# Substitutions in a minibinder against a Nocardia esterase

The target is a predicted esterase of the alpha/beta hydrolase fold, from Nocardia.

Target sequence: MQHTLAPVLVIVPGLGDHGDNHWHNQLAATIPGTRTVRRPSGDALLNRDAWVTALDNTLREIPHPVVLVAHSAGVLTTVHWACRPTRDIHAALLVTPPDFEHPLPDGYPSTDQLTAHGWNPIPGRQLGFPSILATSSNDPLATRRRVAGLAETWGSRLVDLGPVGHLDPTAGYGPWPRAQHLLDELTTTADK

Starting binder sequence: SDDDDKEIEAAMRLFANMYKAQGLEIVKEEDDGKAYILRRPDGKEFLLSAEDNGDINLEIIKQ

The two are predicted to dock like this:
């Protein structure tokens, strides 16, 4: 029997992932020891370096293997962090990244704002850890084709979730039990 | 300070507009831009609110 520390889940939230009823916040509440990265606020709200720093600060505190669960802009935070990693990551579940390189719907930050805040270009390099990239067929923030290209570039296994929108609470996704199934698949693959 | 309040109000406006883009209706703005009542087409309502320290919350207030 191998004596290894059990992995710790680290939630990497997106910009609009507020509320206890968000699926990843519910996941965190049900799995003891789960950590959630604190979102930047104030003048740092859109600043990519601040989001990456918040992730890195959380990761430095954890002496266990880490499995990341990232949603929306949290996926982009993760891949930016992975350009200069400060520790090993056991595996990552990356859910519905937005395409910050093309115009988002009215009401979201502009491409120019996101670029000025350091989000673009989106890193185009293979991640140094196993990952699942889960995409929605009707996500208003990214086309299926764009996300498939990101998966190829990052070396992620692409999983099509069907028409689940952006997987946010306003679309009705409090409970999302498929997250646990995907985590199980991911950790089985990563253990190899 | 007045600058901190303006930053909070700007962040709240951004998120209210993002939620509107997701299909919610902005029903009411309250507390000088530090709270919004948002409504989904099925009638469910949410309170988007900011604390003095800039933390933002989204709570279901009507099923």
């Amino acid at each position: 029997m191998q004596h290894t520390l059990a992995p710790v889940l680290v939630i990497v939230p997106g910009l609009g992932d507020h509320g206890d009823n968000h699926w990843h916040n519910q996941l965190a509440a049900t799995i003891p020891g789960t950590r959630t990265v604190r979102r930047p606020s104030g003048d740092a709200l859109l600043n990519r370096d601040a989001w990456v720093t918040a992730l890195d600060n959380t990761l430095r505190e954890i002496p266990h293997p880490v499995v990341l669960v990232a949603h929306s802009a949290g996926v982009l935070t993760t891949v930016h962090w992975a350009c200069r990693p400060t520790r090993d990551i056991h595996a990552a579940l990356l859910v519905t990244p937005p395409d910050f390189e093309h115009p988002l719907p009215d009401g979201y930050p502009s491409t120019d704002q996101l670029t000025a805040h350091g989000w673009n270009p989106i890193p185009g390099r293979q991640l140094g850890f196993p990952s699942i990239l889960a995409t929605s067929s009707n996500d208003p923030l990214a086309t299926r084709r764009r996300v498939a290209g990101l998966a190829e570039t990052w070396g992620s296994r692409l999983v099509d979730l069907g028409p689940v929108g952006h997987l946010d609470p306003t679309a009705g996704y409090g409970p999302w039990p498929r997250a646990q199934h995907l985590l199980d698949e991911l950790t089985t693959t990563a253990d190899k | 300070s007045d600058d901190d309040d303006k930053e909070i109000e700007a962040a709240m406006r951004l998120f209210a507009n993002m939620y509107k883009a997701q299909g919610l209706e902005i029903v009411k703005e309250e507390d000088d831009g530090k709270a919004y009542i948002l409504r989904r087409p099925d009638g469910k309502e949410f309170l988007l609110s900011a604390e003095d320290n800039g933390d933002i919350n989204l709570e279901i207030i009507k099923q």

All structures and changes in binding described here come from computation, not from experiment.

## Trial 1

What does Leu58Ile do in the binder's fourth strand?

Prediction: It is predicted to diminish binding, so the starting design remains the incumbent, the best so far. Leucine and isoleucine, which differ in where they branch, both rest against target His18. The contacts do not explain the loss.

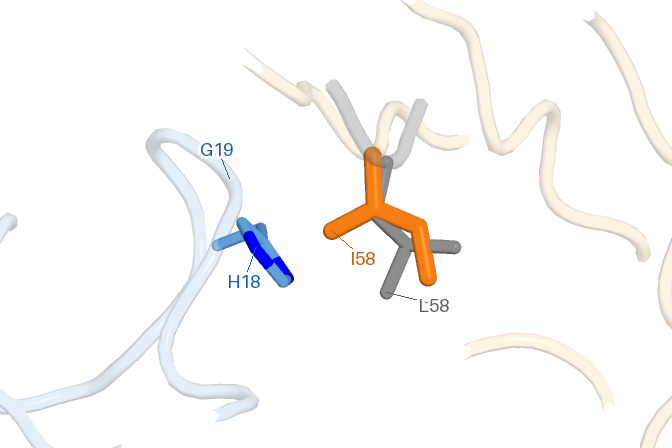
Leu58Ile beside target His18 and Gly19, with the old side chain gray, the new one orange and target residues blue. Throughout, dashed lines are the polar contacts of just the one model drawn; some don't hold up in repeat predictions, and the text doesn't count them.

## Trial 2

How does Glu7Asp, in the binder's first helix, affect the complex?

Prediction: The modelled interaction is about as strong as before, and Glu7 stays. Glutamate lies against target Asp43, while the shorter aspartate touches target Gly42. Both put a negative charge near Asp43, so any repulsion probably persists.

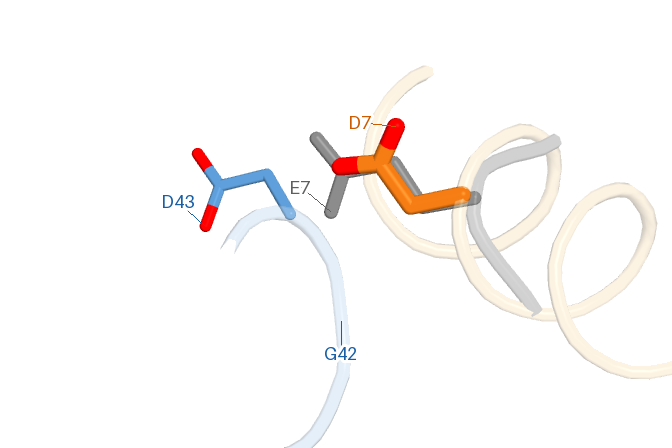
Leading into the first helix, Glu7Asp is shown with target Gly42 and Asp43.

## Trial 3

What follows from Leu14Ile in the binder's first helix?

Prediction: The substitution is predicted to destabilize the complex and is dropped. Leucine packs against target Leu46 and Pro109, whereas the variant cannot be placed reliably. Isoleucine branches next to the backbone, which may suit both the helix and this nonpolar patch less well.

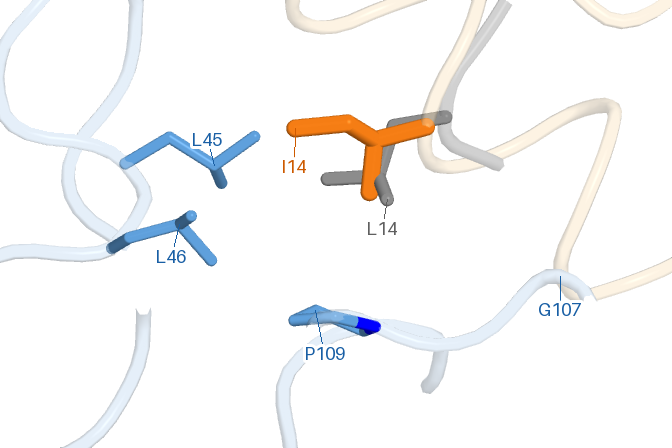
Leu14Ile near target Leu45, Leu46, Gly107 and Pro109.

## Trial 4

What happens with Arg40Gln in the binder's second strand?

Prediction: Computed binding hardly changes, and the incumbent stands. Arginine only grazes target Pro169, and glutamine only grazes target Thr170. With so little contact, the positive charge seems to contribute little in this design.

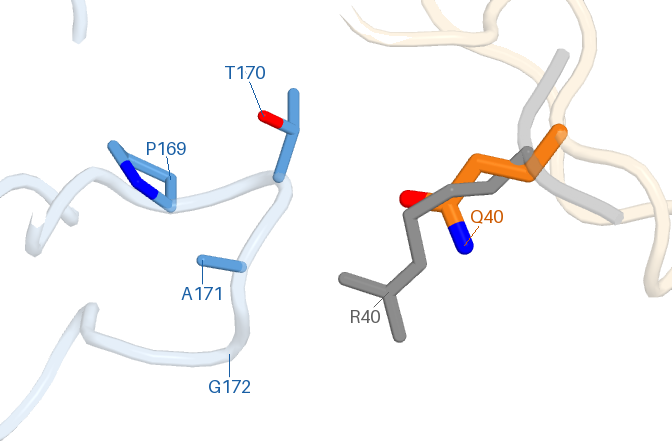
Arg40Gln alongside target Pro169, Thr170, Ala171 and Gly172.

## Trial 5

How does the binder fare with Leu14His in its first helix?

Prediction: The modelled interaction gets much weaker, so Leu14 is retained. A polar ring replaces the side chain that meets target Leu46 and Pro109, and no dependable binding arrangement emerges. Taken with Leu14Ile, this suggests that the patch favors leucine's shape as well as its nonpolar character.

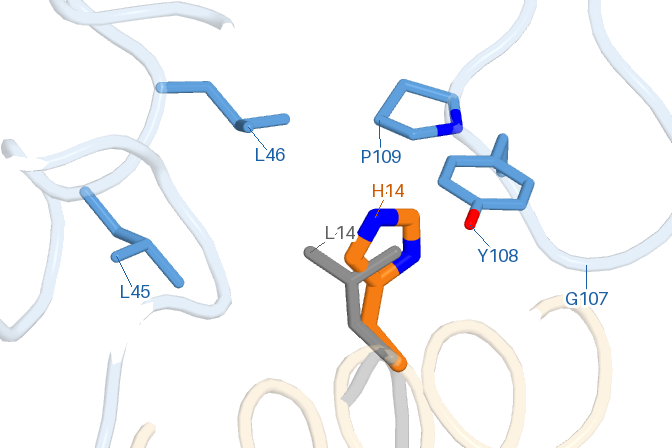
Leu14His, overlaid on the incumbent's pose, near target Leu45, Leu46, Tyr108 and Pro109.

## Trial 6

What is the effect of Ile56Phe in the binder's fourth strand?

Prediction: The complex is predicted to be about equally stable, and Ile56 stays. Either side chain packs against target His18. Elsewhere, binder Gln22 gains a hydrogen bond to target Asp168 and binder Phe46 meets target Thr170, but binder Tyr19 loses its hydrogen bond to His18. Binder Asp55 switches its salt bridge from target Arg38 to Arg39. These gains and losses may cancel.

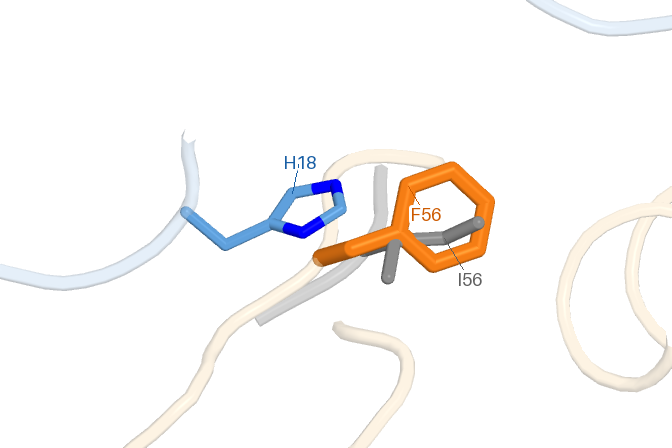
Ile56Phe next to target His18.

## Trial 7

What does Ala11Asp do in the binder's first helix?

Prediction: It is predicted to boost binding, and the variant becomes the incumbent. Alanine scarcely reaches target Leu45. Aspartate packs against it and hydrogen-bonds to the backbone of target Gly42, while binder Leu14 shifts from target Leu46 to Leu45. A carboxylate is a good partner for a loop's backbone amide, which plausibly explains the gain.

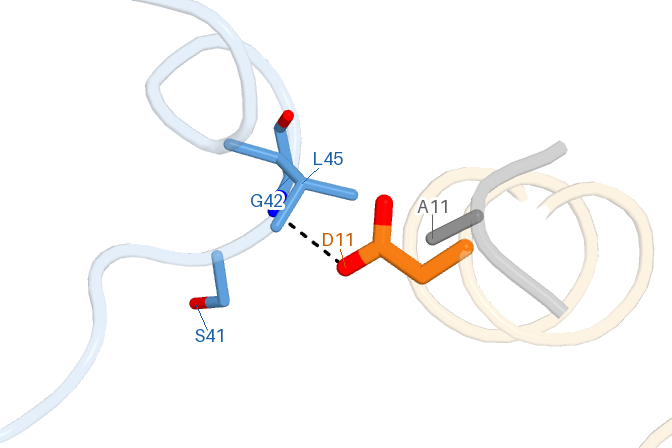
Ala11Asp with target Ser41, Gly42 and Leu45.

## Trial 8

How does the complex respond to Ala21Leu in the binder's first helix?

Prediction: A large destabilization is predicted, and Ala21 is kept. Alanine's methyl group sits against target Tyr108. The leucine variant's position on the target is uncertain, but a likely reading is that the helix lies too close to this loop to admit a larger side chain.

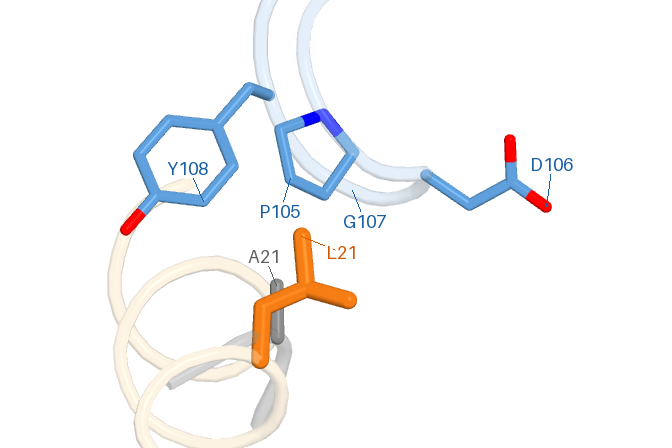
Ala21Leu beside target Pro105, Asp106, Gly107 and Tyr108.

## Trial 9

What comes of Leu58Tyr in the binder's fourth strand?

Prediction: The modelled interaction gets weaker, leaving the incumbent in place. Tyrosine keeps leucine's contact with target His18 and also reaches target Pro169, and binder Gln22 now packs on target Thr170. However, binder Leu14 loses target Leu45, and binder Phe15 loses target Gly16. The bulky ring may make its extra contact at the cost of shifting the helix.

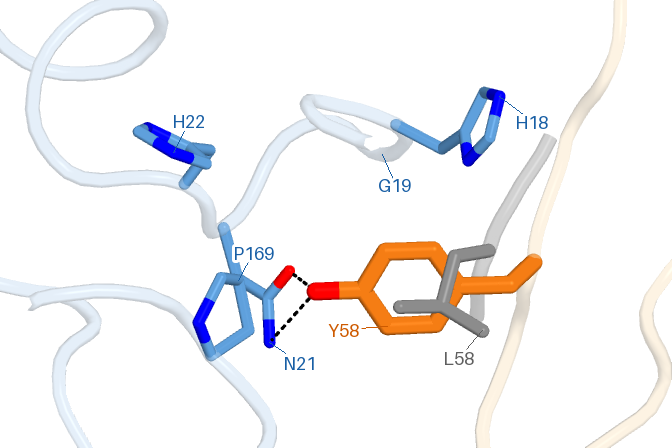
Leu58Tyr among target His18, Gly19, Asn21, His22 and Pro169.

## Trial 10

What happens with Asp11Ile in the binder's first helix?

Prediction: Binding is predicted to diminish, so Asp11 stays. Isoleucine touches target Gly42 and Leu45, but its side chain cannot make aspartate's hydrogen bond to the Gly42 backbone. Binder Glu7 gains a bond to the backbone of target Asp43, while binder Leu14 loses Leu45. With alanine and isoleucine both behind aspartate, the polar bond appears to matter more than bulk.

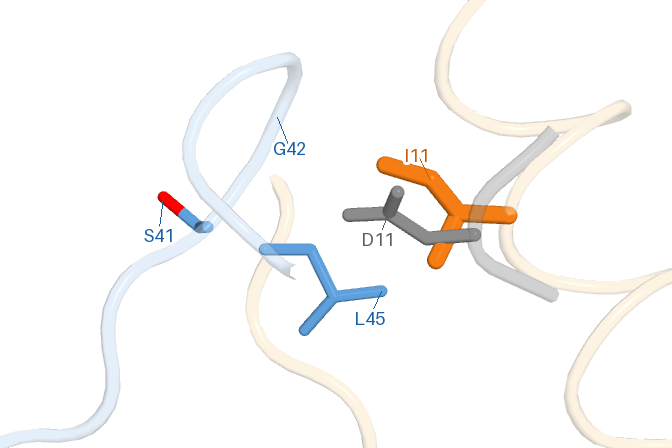
Asp11Ile against target Ser41, Gly42 and Leu45.

## Trial 11

How does Gln22Leu, in the binder's first helix, change the interaction?

Prediction: Leucine is predicted to stabilize the complex and joins Asp11 in the new incumbent. Glutamine hydrogen-bonds to target Tyr108 and Thr170, whereas leucine packs against target Tyr108 and Leu141. Binder Ala21 also gains contact with target Pro105, and binder Phe46 with Thr170. Burying nonpolar surface here is probably worth more than hydrogen bonds that water could equally supply.

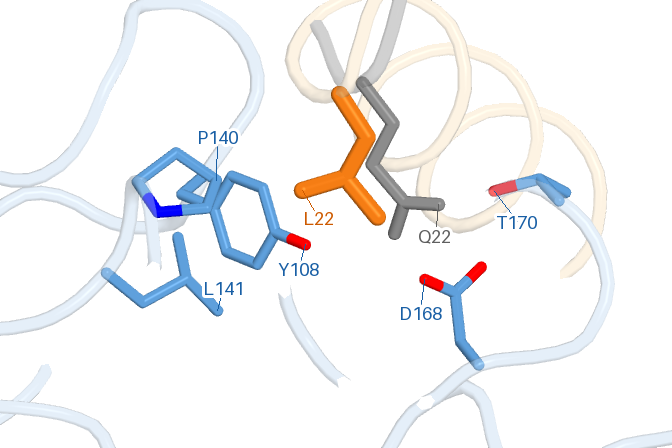
Gln22Leu amid target Tyr108, Pro140, Leu141, Asp168 and Thr170.

## Trial 12

What is the effect of Tyr19Ala in the binder's first helix?

Prediction: Computed binding falls sharply, and Tyr19 is retained. Tyrosine hydrogen-bonds to target His18 and the backbone of target Gly16, and it packs against target Thr170. With alanine, no trustworthy model of the complex results. Ring and hydroxyl disappear together, so their contributions cannot be separated.

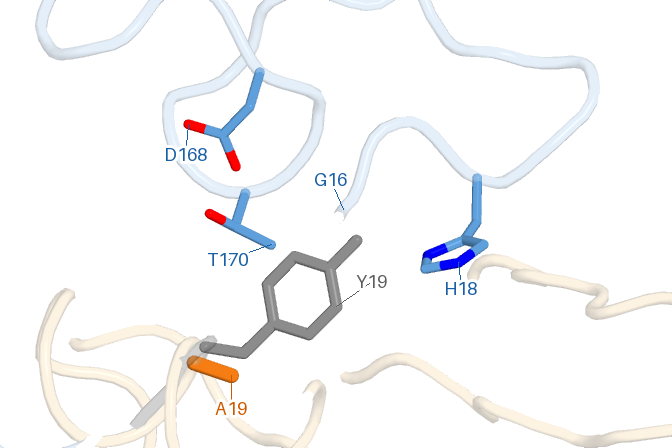
Tyr19Ala, superimposed on the incumbent's pose, near target Gly16, His18, Asp168 and Thr170.

## Trial 13

How does the binder fare with Leu22Met in its first helix?

Prediction: The modelled interaction holds roughly steady, and Leu22 stays. Methionine preserves the packing against target Tyr108 and Leu141 and extends to target Pro140. The site seems to accept either sizeable nonpolar side chain, with no clear benefit from the extra reach.

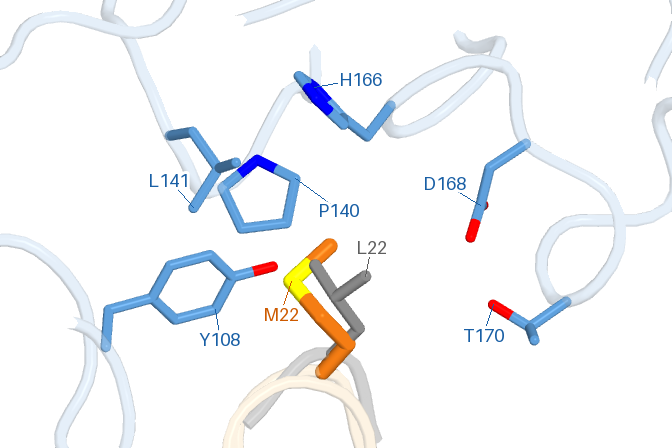
Leu22Met with target Tyr108, Pro140, Leu141, His166, Asp168 and Thr170.

## Trial 14

What does Leu58Ile do in a binder that now carries Ala11Asp+Gln22Leu?

Prediction: Here it is predicted to boost binding, and it enters the incumbent. Both residues pack against target His18 and Pro169, but with isoleucine the strand's backbone also hydrogen-bonds to target Asn21. Binder Glu7 moves away from the like charge of target Asp43 and bonds to target Ser41 and the Gly42 backbone. Binder Leu14 regains target Leu46, while binder Phe15 loses target Leu15 and binder Tyr19 loses its bond to target Gly16.

The same substitution diminished predicted binding in Trial 1. Its value therefore seems to depend on how the rest of the binder sits.

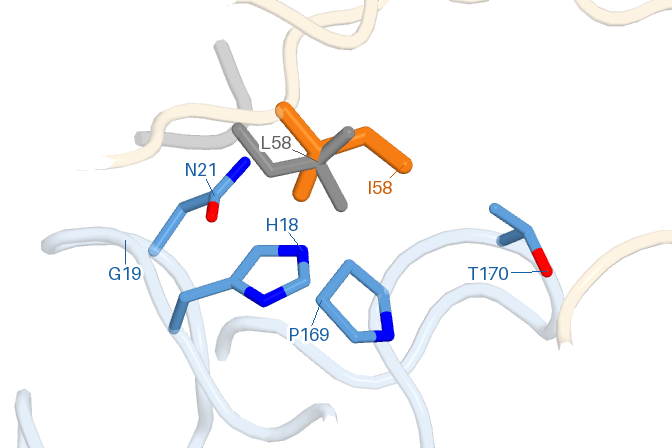
Leu58Ile near target His18, Gly19, Asn21, Pro169 and Thr170.

## Trial 15

What follows from Leu22Ser in the binder's first helix?

Prediction: Serine is predicted to destabilize the complex greatly and is not kept. In the incumbent, leucine packs against target Pro140, Leu141, His166 and Asp168. Serine trades this for a hydrogen bond to target Tyr108. Several shifts from Trial 14 also reverse, with binder Glu7 losing its hydrogen bonds and returning toward target Asp43. As with glutamine, a polar bond seems a poor replacement for nonpolar filling.

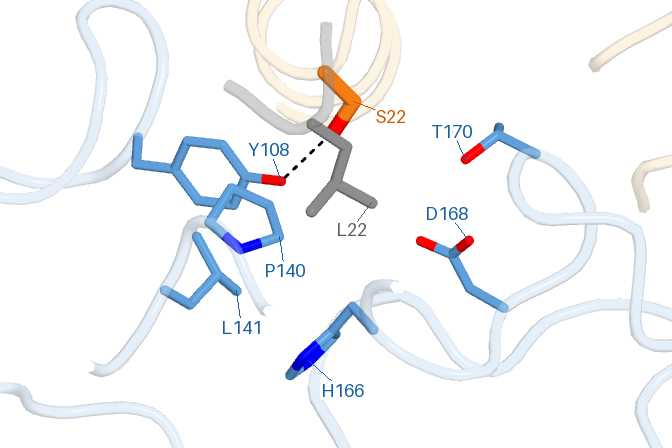
Leu22Ser among target Tyr108, Pro140, Leu141, His166, Asp168 and Thr170.

## Trial 16

How does the complex respond to Met18Ile in the binder's first helix?

Prediction: The modelled interaction gets far weaker, so Met18 stays. Methionine contacts target Leu15 and Tyr108, while the isoleucine variant's placement remains in doubt. A shorter, branched side chain may be unable to reach between these loops as flexible methionine does.

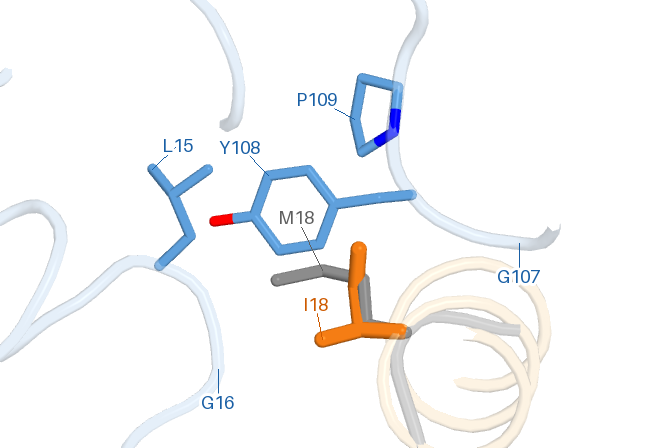
Met18Ile, laid onto the incumbent's pose, near target Leu15, Gly16, Tyr108 and Pro109.

## Trial 17

What comes of Leu24Val in the loop after the binder's first helix?

Prediction: Computed binding is essentially unchanged, and the incumbent stands. Both side chains touch target Thr170, so the smaller one seems sufficient. Binder Glu7 and Ala21 lose hydrogen bonds to the backbones of target Gly42 and Asp106 respectively, and binder Phe15 loses contact with target Arg39, all at little apparent cost.

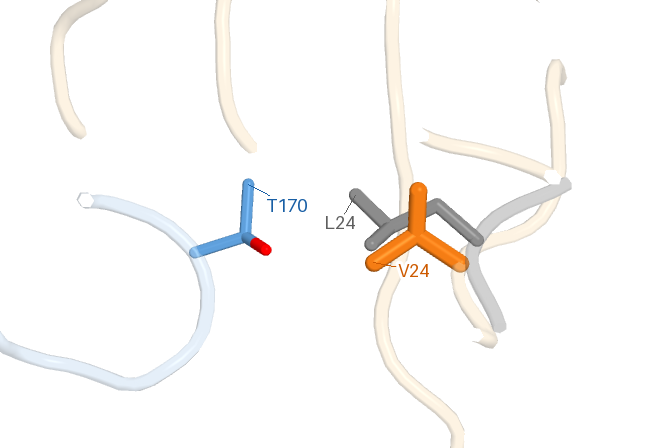
Leu24Val beside target Thr170.

## The resulting design

The best design carries Ala11Asp+Gln22Leu+Leu58Ile. It is predicted to bind far more strongly than the starting design, and its interface is modelled with confidence.

Final binder sequence: SDDDDKEIEADMRLFANMYKALGLEIVKEEDDGKAYILRRPDGKEFLLSAEDNGDINIEIIKQ

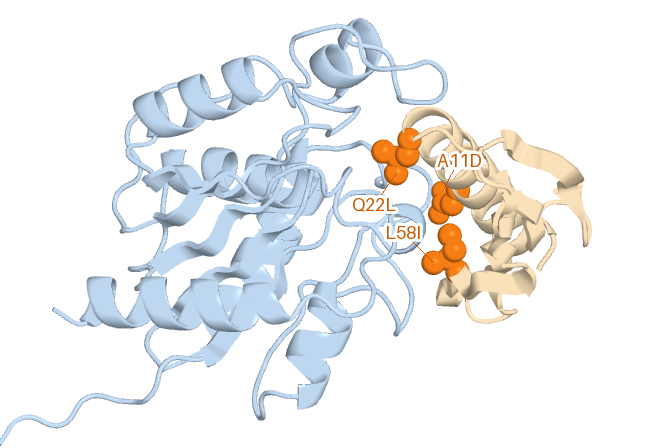
The whole final complex, with the target pale blue, the binder pale orange and side chains that differ from the start as orange spheres.

## What this target wants from a binder

The predictions favor a helix whose side chains closely match the target's loops. On the binder, they favor Leu14 against target Leu45, Leu46 and Pro109, flexible Met18 against target Leu15 and Tyr108, and small Ala21 against the target loop from Pro105 to Tyr108. Binder position 22 does best with leucine or methionine near target Pro140 and Leu141. Binder Phe15 also lies in the interface but is untested.

The favored polar contacts come from binder Asp11, bonded to the target Gly42 backbone, and binder Tyr19, bonded to target His18 and packed on Thr170. The binder's fourth strand covers His18 with nonpolar side chains at positions 56 and 58, where Ile58 is favored only with Ala11Asp+Gln22Leu present. Binder positions 7, 24, 40 and 56 tolerate the substitutions tried.

In the binder, the predictions argue against isoleucine at 11, 14 or 18, histidine at 14, alanine at 19, added bulk at 21, polar side chains at 22 and tyrosine at 58.